# Single mutations in a minibinder against ribosomal protein bS18 alanine N-acetyltransferase

The binder covered a patch of strands and adjoining loops on the bacterial [ribosomal protein bS18]-alanine N-acetyltransferase, a surface that mixed acidic side chains with arginines and a few nonpolar groups. Every structure and binding outcome described here was predicted, and nothing was measured.

Target sequence: MELITGVRPMIGKDIEEVARLERVCFSEYWSENLIRSGLDSRLDTYFVYQDHDRILGYSIIRVLADEGEIQRIAVYPNYRRQGIARKLMDAMVSFSKTRGVRAIALEVRESNEGARKLYESYGFRQEAVRKGYYHSPQEDAVIMWNREI

Starting binder: MTPLEFRLARQLVRLLKKLKNPTPEEEERYREDFYDLYDEIKKSDISPRARRAMIAIMDAVMEDSKLRKILFGE

The two are predicted to dock like this:
Amino acid sequence: MELITGVRPMIGKDIEEVARLERVCFSEYWSENLIRSGLDSRLDTYFVYQDHDRILGYSIIRVLADEGEIQRIAVYPNYRRQGIARKLMDAMVSFSKTRGVRAIALEVRESNEGARKLYESYGFRQEAVRKGYYHSPQEDAVIMWNREI
Amino acid sequence: MTPLEFRLARQLVRLLKKLKNPTPEEEERYREDFYDLYDEIKKSDISPRARRAMIAIMDAVMEDSKLRKILFGE
Repeated sequence: MELITGVRPMIGKDIEEVARLERVCFSEYWSENLIRSGLDSRLDTYFVYQDHDRILGYSIIRVLADEGEIQRIAVYPNYRRQGIARKLMDAMVSFSKTRGVRAIALEVRESNEGARKLYESYGFRQEAVRKGYYHSPQEDAVIMWNREI
Repeated sequence: MTPLEFRLARQLVRLLKKLKNPTPEEEERYREDFYDLYDEIKKSDISPRARRAMIAIMDAVMEDSKLRKILFGE
């Protein structure tokens, strides 16, 4: 039985819809070509959250050796209080465990309190600050790690 | 340094550390990761300066497998 709501691996026909989600969610959005290139990479695993005929969120995790790095996670603003980001996080953590990943890293805007609290609930801790890392607007990044995957 | 450049550089450094003493089972997988990261850095939309620096390091590792083994504690 095919599920029509939930997280699944991203496929090529999702690219256009994910590119639209990117433009809504990020001032420095990824191009469609960058998304396509990443989907073809053996290093990256893409997940989408699908609700019937719509993609409402997506995420990307890169695995190198026994470490993961969350490259992207996005959910349409109107849908953010519905546990979608948590479902995407759960998928990335579960996948990481199947790949023998022992630690995961990410970067997040210093002002993004909601995302930082989400990551903390998954055991991520702040380890560094990168000054001026983001642009439009310029902002520092917090570097967070979960080292007990 | 752009966000992309920073991530690629961090990933390169972390991967090189893991290559220091892999198990035999891990060696082939980590080498495959190395080659995949190499190809990505070559194609990435990053500054030519950052690309050249990272590629030069990776070329040196690939060119001298004895040096890689010695330098990374094999």

Helix 1 of the 74-residue binder ran from target Y133 past E107, E69 and E67, while helix 2 lay against target L43, R62, L64 and A65. Each trial made one mutation in the parent sequence, meaning the best design up to that point, and was compared with it.

## Trial 1: R7D

Binder R7, in helix 1, formed a salt bridge with target E107. With R7D, predicted binding was reduced. The aspartate gained a salt bridge to target R130 and a hydrogen bond to Y133, but placed a negative charge beside E107. That repulsion probably outweighed the gains.

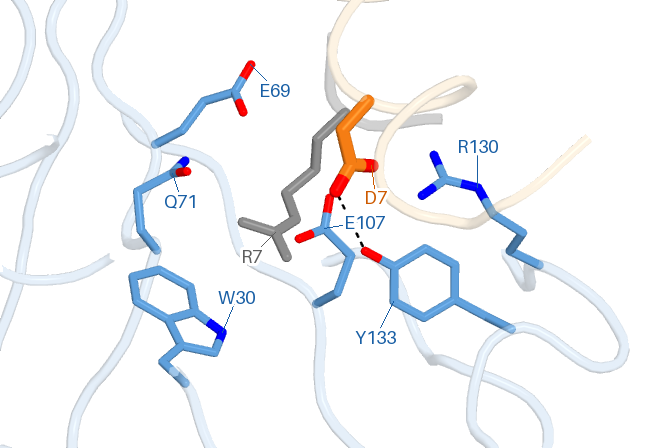
R7D near target E107, R130 and Y133, with the old side chain gray, the new one orange and target residues blue. The close-ups each come from a single predicted structure, whose polar contacts are dashed; some don't hold up in repeat predictions, and the text doesn't count them.

## Trial 2: L37M

In helix 2, binder L37 only grazed target L43, R62 and L64. L37M left predicted binding essentially unchanged. Methionine settled against both target leucines, while binder R7 traded its E107 salt bridge for a hydrogen bond to target Q71. The extra nonpolar contact brought no evident net benefit.

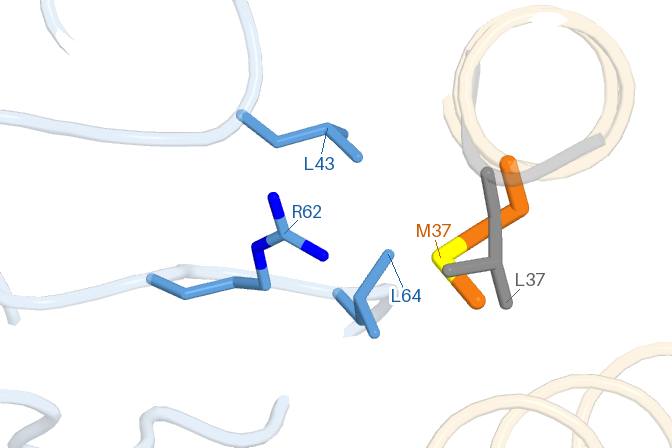
L37M with target L43, R62 and L64.

## Trial 3: Q11S

Binder Q11, in helix 1, hydrogen-bonded to target R62 and E69 and rested against L64 and E69. Q11S came out level with the parent sequence in the prediction. Serine kept only the R62 bond, and binder R14 switched from target E67 to E107, which R7 released. The neighboring glutamates seemed to offer alternative pairings.

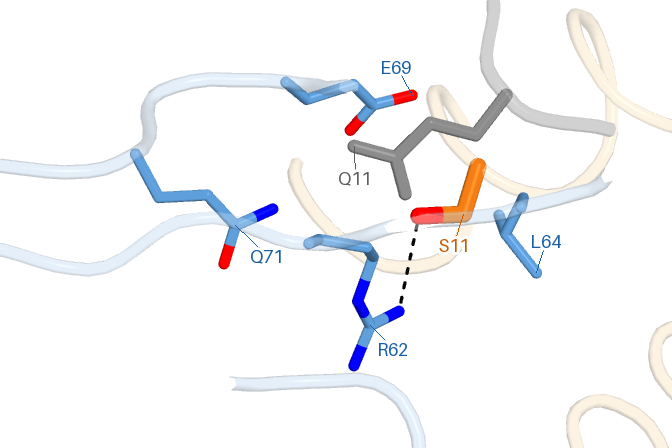
Q11S with target R62, L64, E69 and Q71.

## Trial 4: R14Q

Binder R14, in helix 1, paired with target E67 but also sat near the like-charged R147. R14Q came out behind in the prediction. Glutamine touched E67 without a salt bridge, and binder K18 lost its own bridge to that residue. Attraction to E67 apparently mattered more than relief from R147.

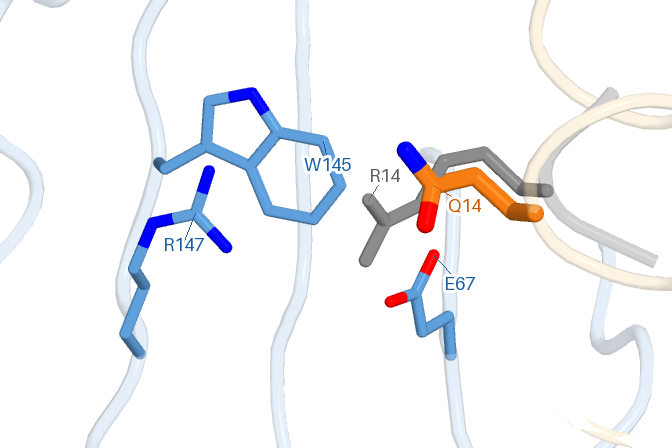
R14Q with target E67, W145 and R147.

## Trial 5: D33K

Binder D33, in helix 2, lay against target L64 and hydrogen-bonded to the backbone of A65. D33K sharply reduced predicted binding. The variant could not be placed reliably on the target, so its contacts were unknown. One possible cause was that lysine's side chain cannot accept a hydrogen bond as aspartate's can.

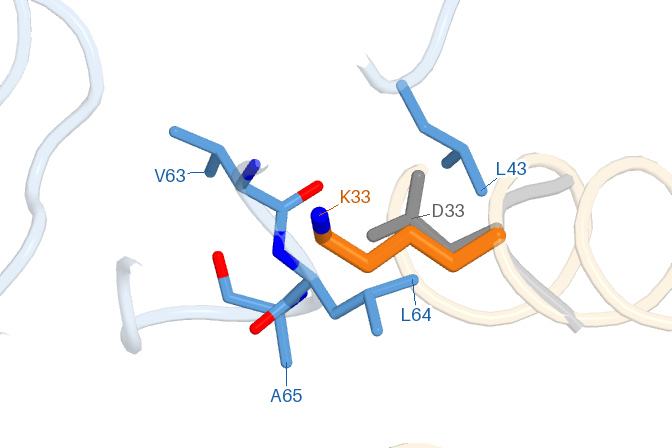
D33K laid onto the earlier design's pose, with target L43, V63, L64 and A65.

## Trial 6: A9G

Binder A9, in helix 1, had no consistent contact with the target. A9G improved predicted binding and became the parent sequence. Glycine made no contact either, but binder E32 and D33 gained interactions with target R42, and binder R14 lay closer against target E67. A small shift of the helices was conceivable, although the contacts did not explain how the mutation acted.

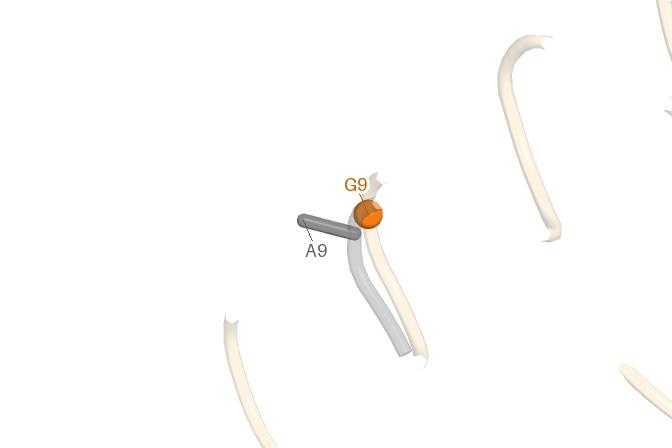
A9G, with no target residue close enough to be drawn.

## Trial 7: D33Q

In the new parent sequence, binder D33 had a salt bridge to target R42 alongside its L64 contact and A65 backbone bond. Predicted binding held steady with D33Q. Glutamine gave up the bridge, touched target L43 and L64, and preserved the A65 bond. This suggested that hydrogen bonding counted for more here than charge.

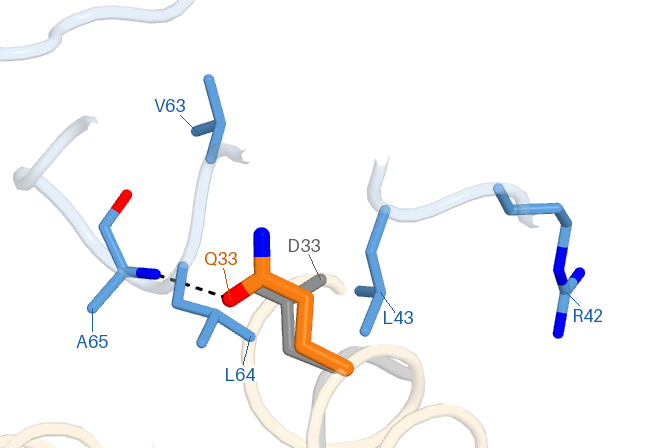
D33Q with target R42, L43, L64 and A65.

## Trial 8: R10Q

From helix 1, binder R10 formed salt bridges with target E69 and E107. R10Q made no appreciable difference to predicted binding. Glutamine had no lasting target contact, so both bridges appeared dispensable, perhaps because other basic residues of helix 1 still faced the acidic patch.

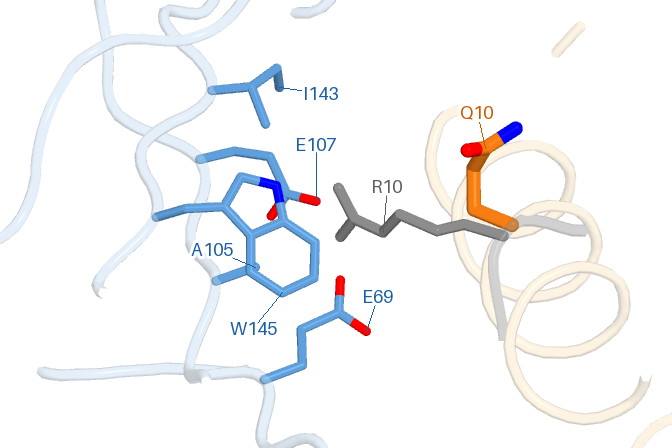
R10Q with target E69, E107 and W145.

## Trial 9: Q11A

Binder Q11 still hydrogen-bonded to target R62 and E69 and touched L64. With Q11A, predicted binding was about the same. Alanine merely brushed L64 and E69, while binder E40 moved against target L43 and R62. The glutamine's hydrogen bonds therefore seemed to contribute little on balance.

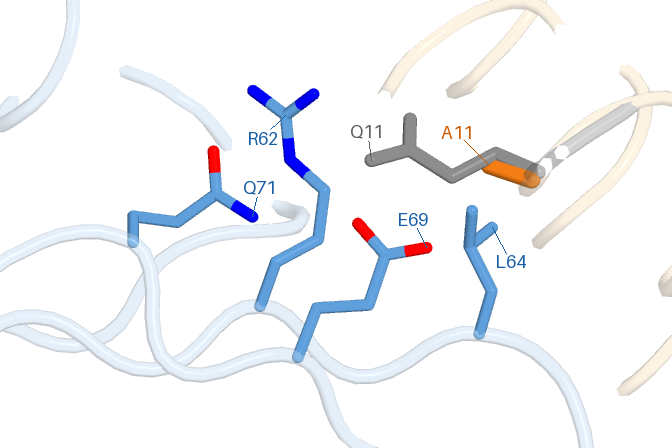
Q11A with target R62, L64 and E69.

## Trial 10: Q11K

Q11K replaced the same binder glutamine, which linked target R62 and E69. The variant came out far behind in the prediction. Lysine formed a salt bridge with E69 but also pressed against L64 and the positively charged R62. Repulsion in this confined spot probably cost more than the bridge returned.

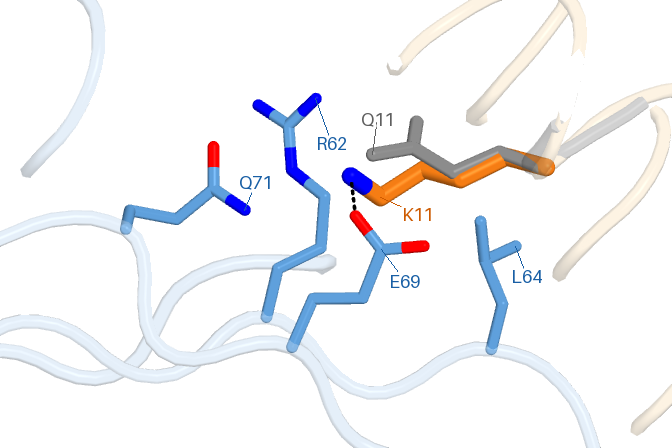
Q11K with target R62, L64 and E69.

## Trial 11: D36F

Binder D36, in helix 2, contacted target R42 and L43 and formed a salt bridge with R42. Predicted binding was unchanged by D36F. Phenylalanine lay against both residues, although the R42 salt bridges of binder positions 32, 33 and 36 all disappeared. Nonpolar contact may have compensated, or the bridges may have been worth little.

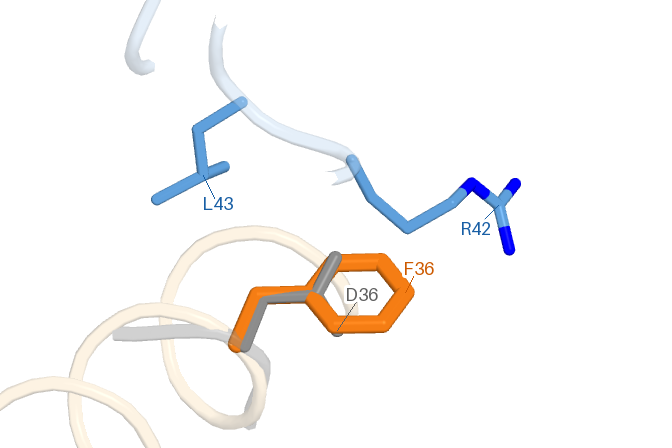
D36F with target R42 and L43.

## Trial 12: L8I

Binder L8, in helix 1, made only glancing contact with target R62. L8I neither improved nor reduced predicted binding. Isoleucine had no persistent target contact, consistent with a peripheral position. Binder D33 again lost its bridge to target R42 without an evident penalty.

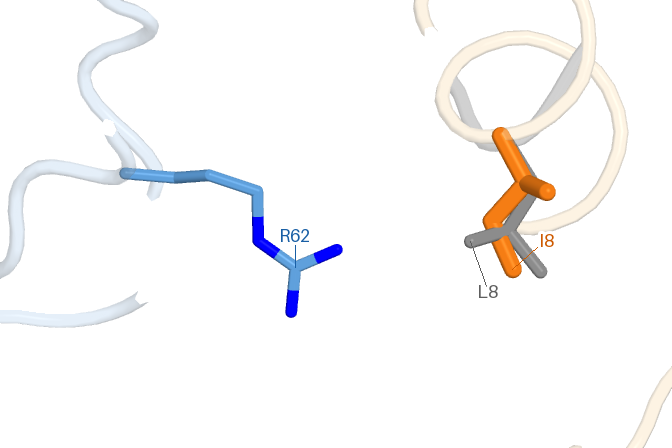
L8I with target R62.

## Trial 13: K18R

Binder K18, in helix 1, lay along target A65, D66 and E67 and formed salt bridges with both acids. K18R matched the parent sequence in the prediction. Arginine retained both bridges, suggesting that either basic side chain suited this acidic turn.

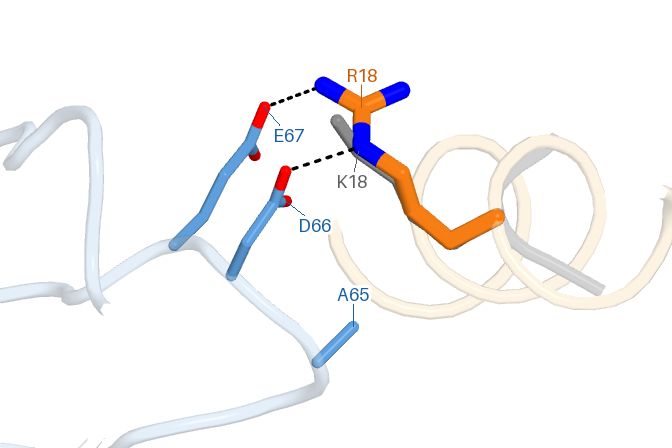
K18R with target A65, D66 and E67.

## Trial 14: D33W

D33W removed the binder aspartate that engaged target R42, L64 and the A65 backbone. Predicted binding was greatly reduced. Tryptophan rested against L64 and A65 but made neither polar interaction. Since glutamine had done without the salt bridge, the lost backbone bond and the ring's bulk were the likelier causes.

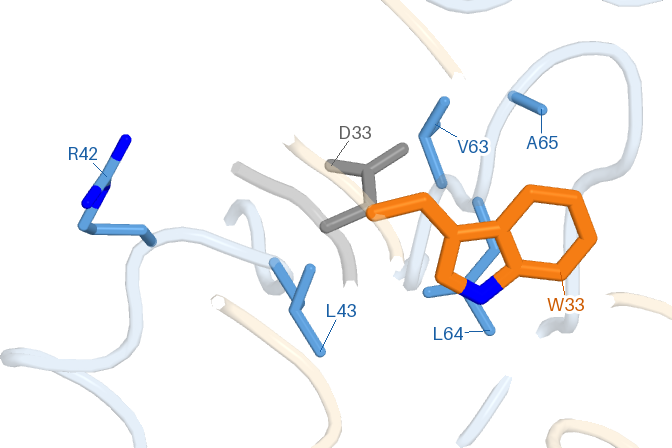
D33W with target R42, L64 and A65.

## Trial 15: D33T

D33T put a short, branched side chain in place of binder D33, the partner of target R42, L64 and A65. It came out behind in the prediction, though by less than tryptophan. Threonine kept only the L64 contact. Its hydroxyl perhaps could not reach the A65 backbone, which both aspartate and glutamine had bonded.

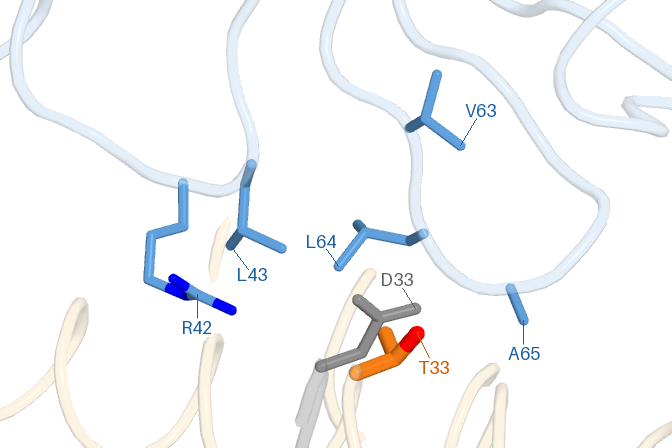
D33T with target R42, L64 and A65.

## Trial 16: E32A

Binder E32, in helix 2, engaged target R42 through a salt bridge and a backbone hydrogen bond. Predicted binding stayed much the same with E32A. Alanine kept the backbone bond, and the lost bridge again appeared to be a minor contributor.

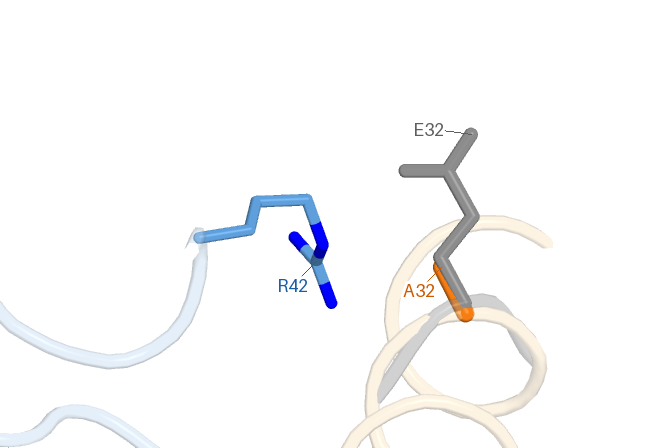
E32A with target R42.

## Trial 17: Q11V

Q11V substituted valine for the binder glutamine that contacted target R62, L64 and E69. A large reduction in predicted binding followed. Valine touched only E69, and binder L15 came against target L64. Missing hydrogen bonds could hardly explain this, given the alanine result. More plausibly, a branched nonpolar group fitted poorly against the E69 carboxylate.

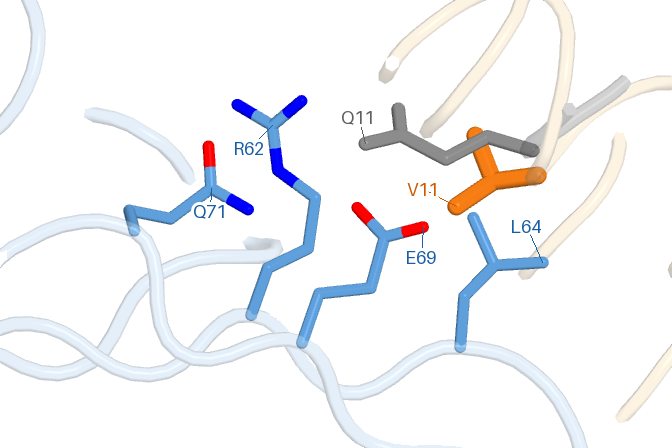
Q11V with target R62, L64 and E69.

## Trial 18: L4R

Binder L4, near the start of helix 1, had no regular target contact. L4R came out ahead in the prediction and was carried forward. Arginine only skimmed target L34, while binder R7 gained a hydrogen bond to the backbone of target Q71. Better seating of R7 may have helped, but the cause remained uncertain.

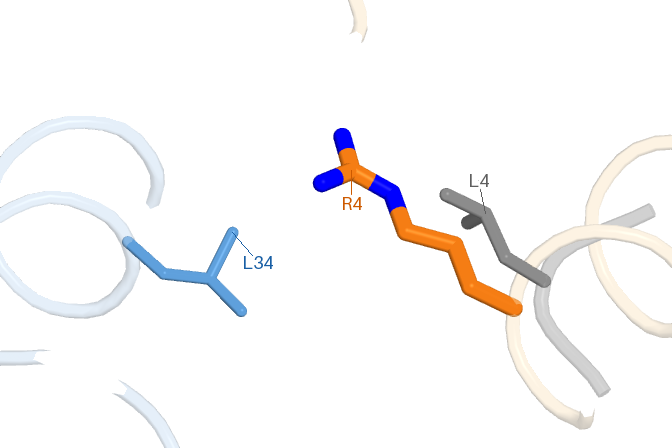
L4R with target L34.

## Final design

The best design overall was L4R/A9G. It came out far ahead of the starting binder in the prediction, with a confidently modelled interface. Neither new residue made substantial target contact, so both gains were probably indirect.

Final binder: MTPREFRLGRQLVRLLKKLKNPTPEEEERYREDFYDLYDEIKKSDISPRARRAMIAIMDAVMEDSKLRKILFGE

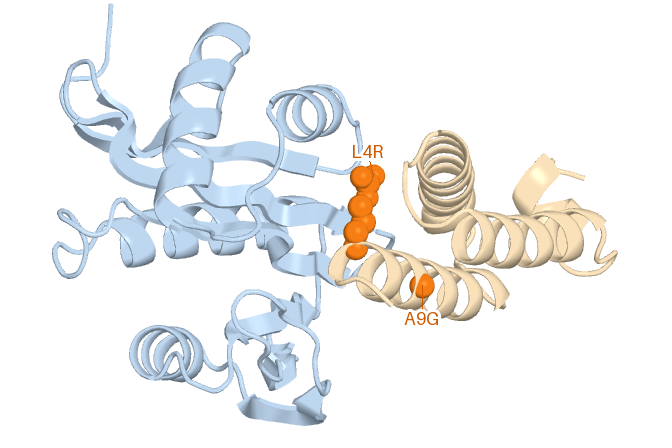
The final complex, with the target pale blue, the binder pale orange and the side chains that differ from the start as orange spheres.

## What the predictions favored

The predictions favored basic residues along binder helix 1, facing the target's acids: arginine at position 7 for E107, arginine at 14 for E67, and lysine or arginine at 18 for D66 and E67. In helix 2, they favored aspartate or glutamine at position 33, lying against target L64 and bonding to the A65 backbone. Binder position 11, between target R62 and E69, accepted glutamine, serine or alanine.

Arginine at binder position 4 and glycine at 9 were also preferred, whereas positions 8, 10, 32, 36 and 37 tolerated the one substitution tried at each. Binder P3, F6, Y30 and E40 contacted the target but were not varied. The substitutions to avoid, according to the predictions, were aspartate at 7, glutamine at 14, lysine or valine at 11, and lysine, tryptophan or threonine at 33.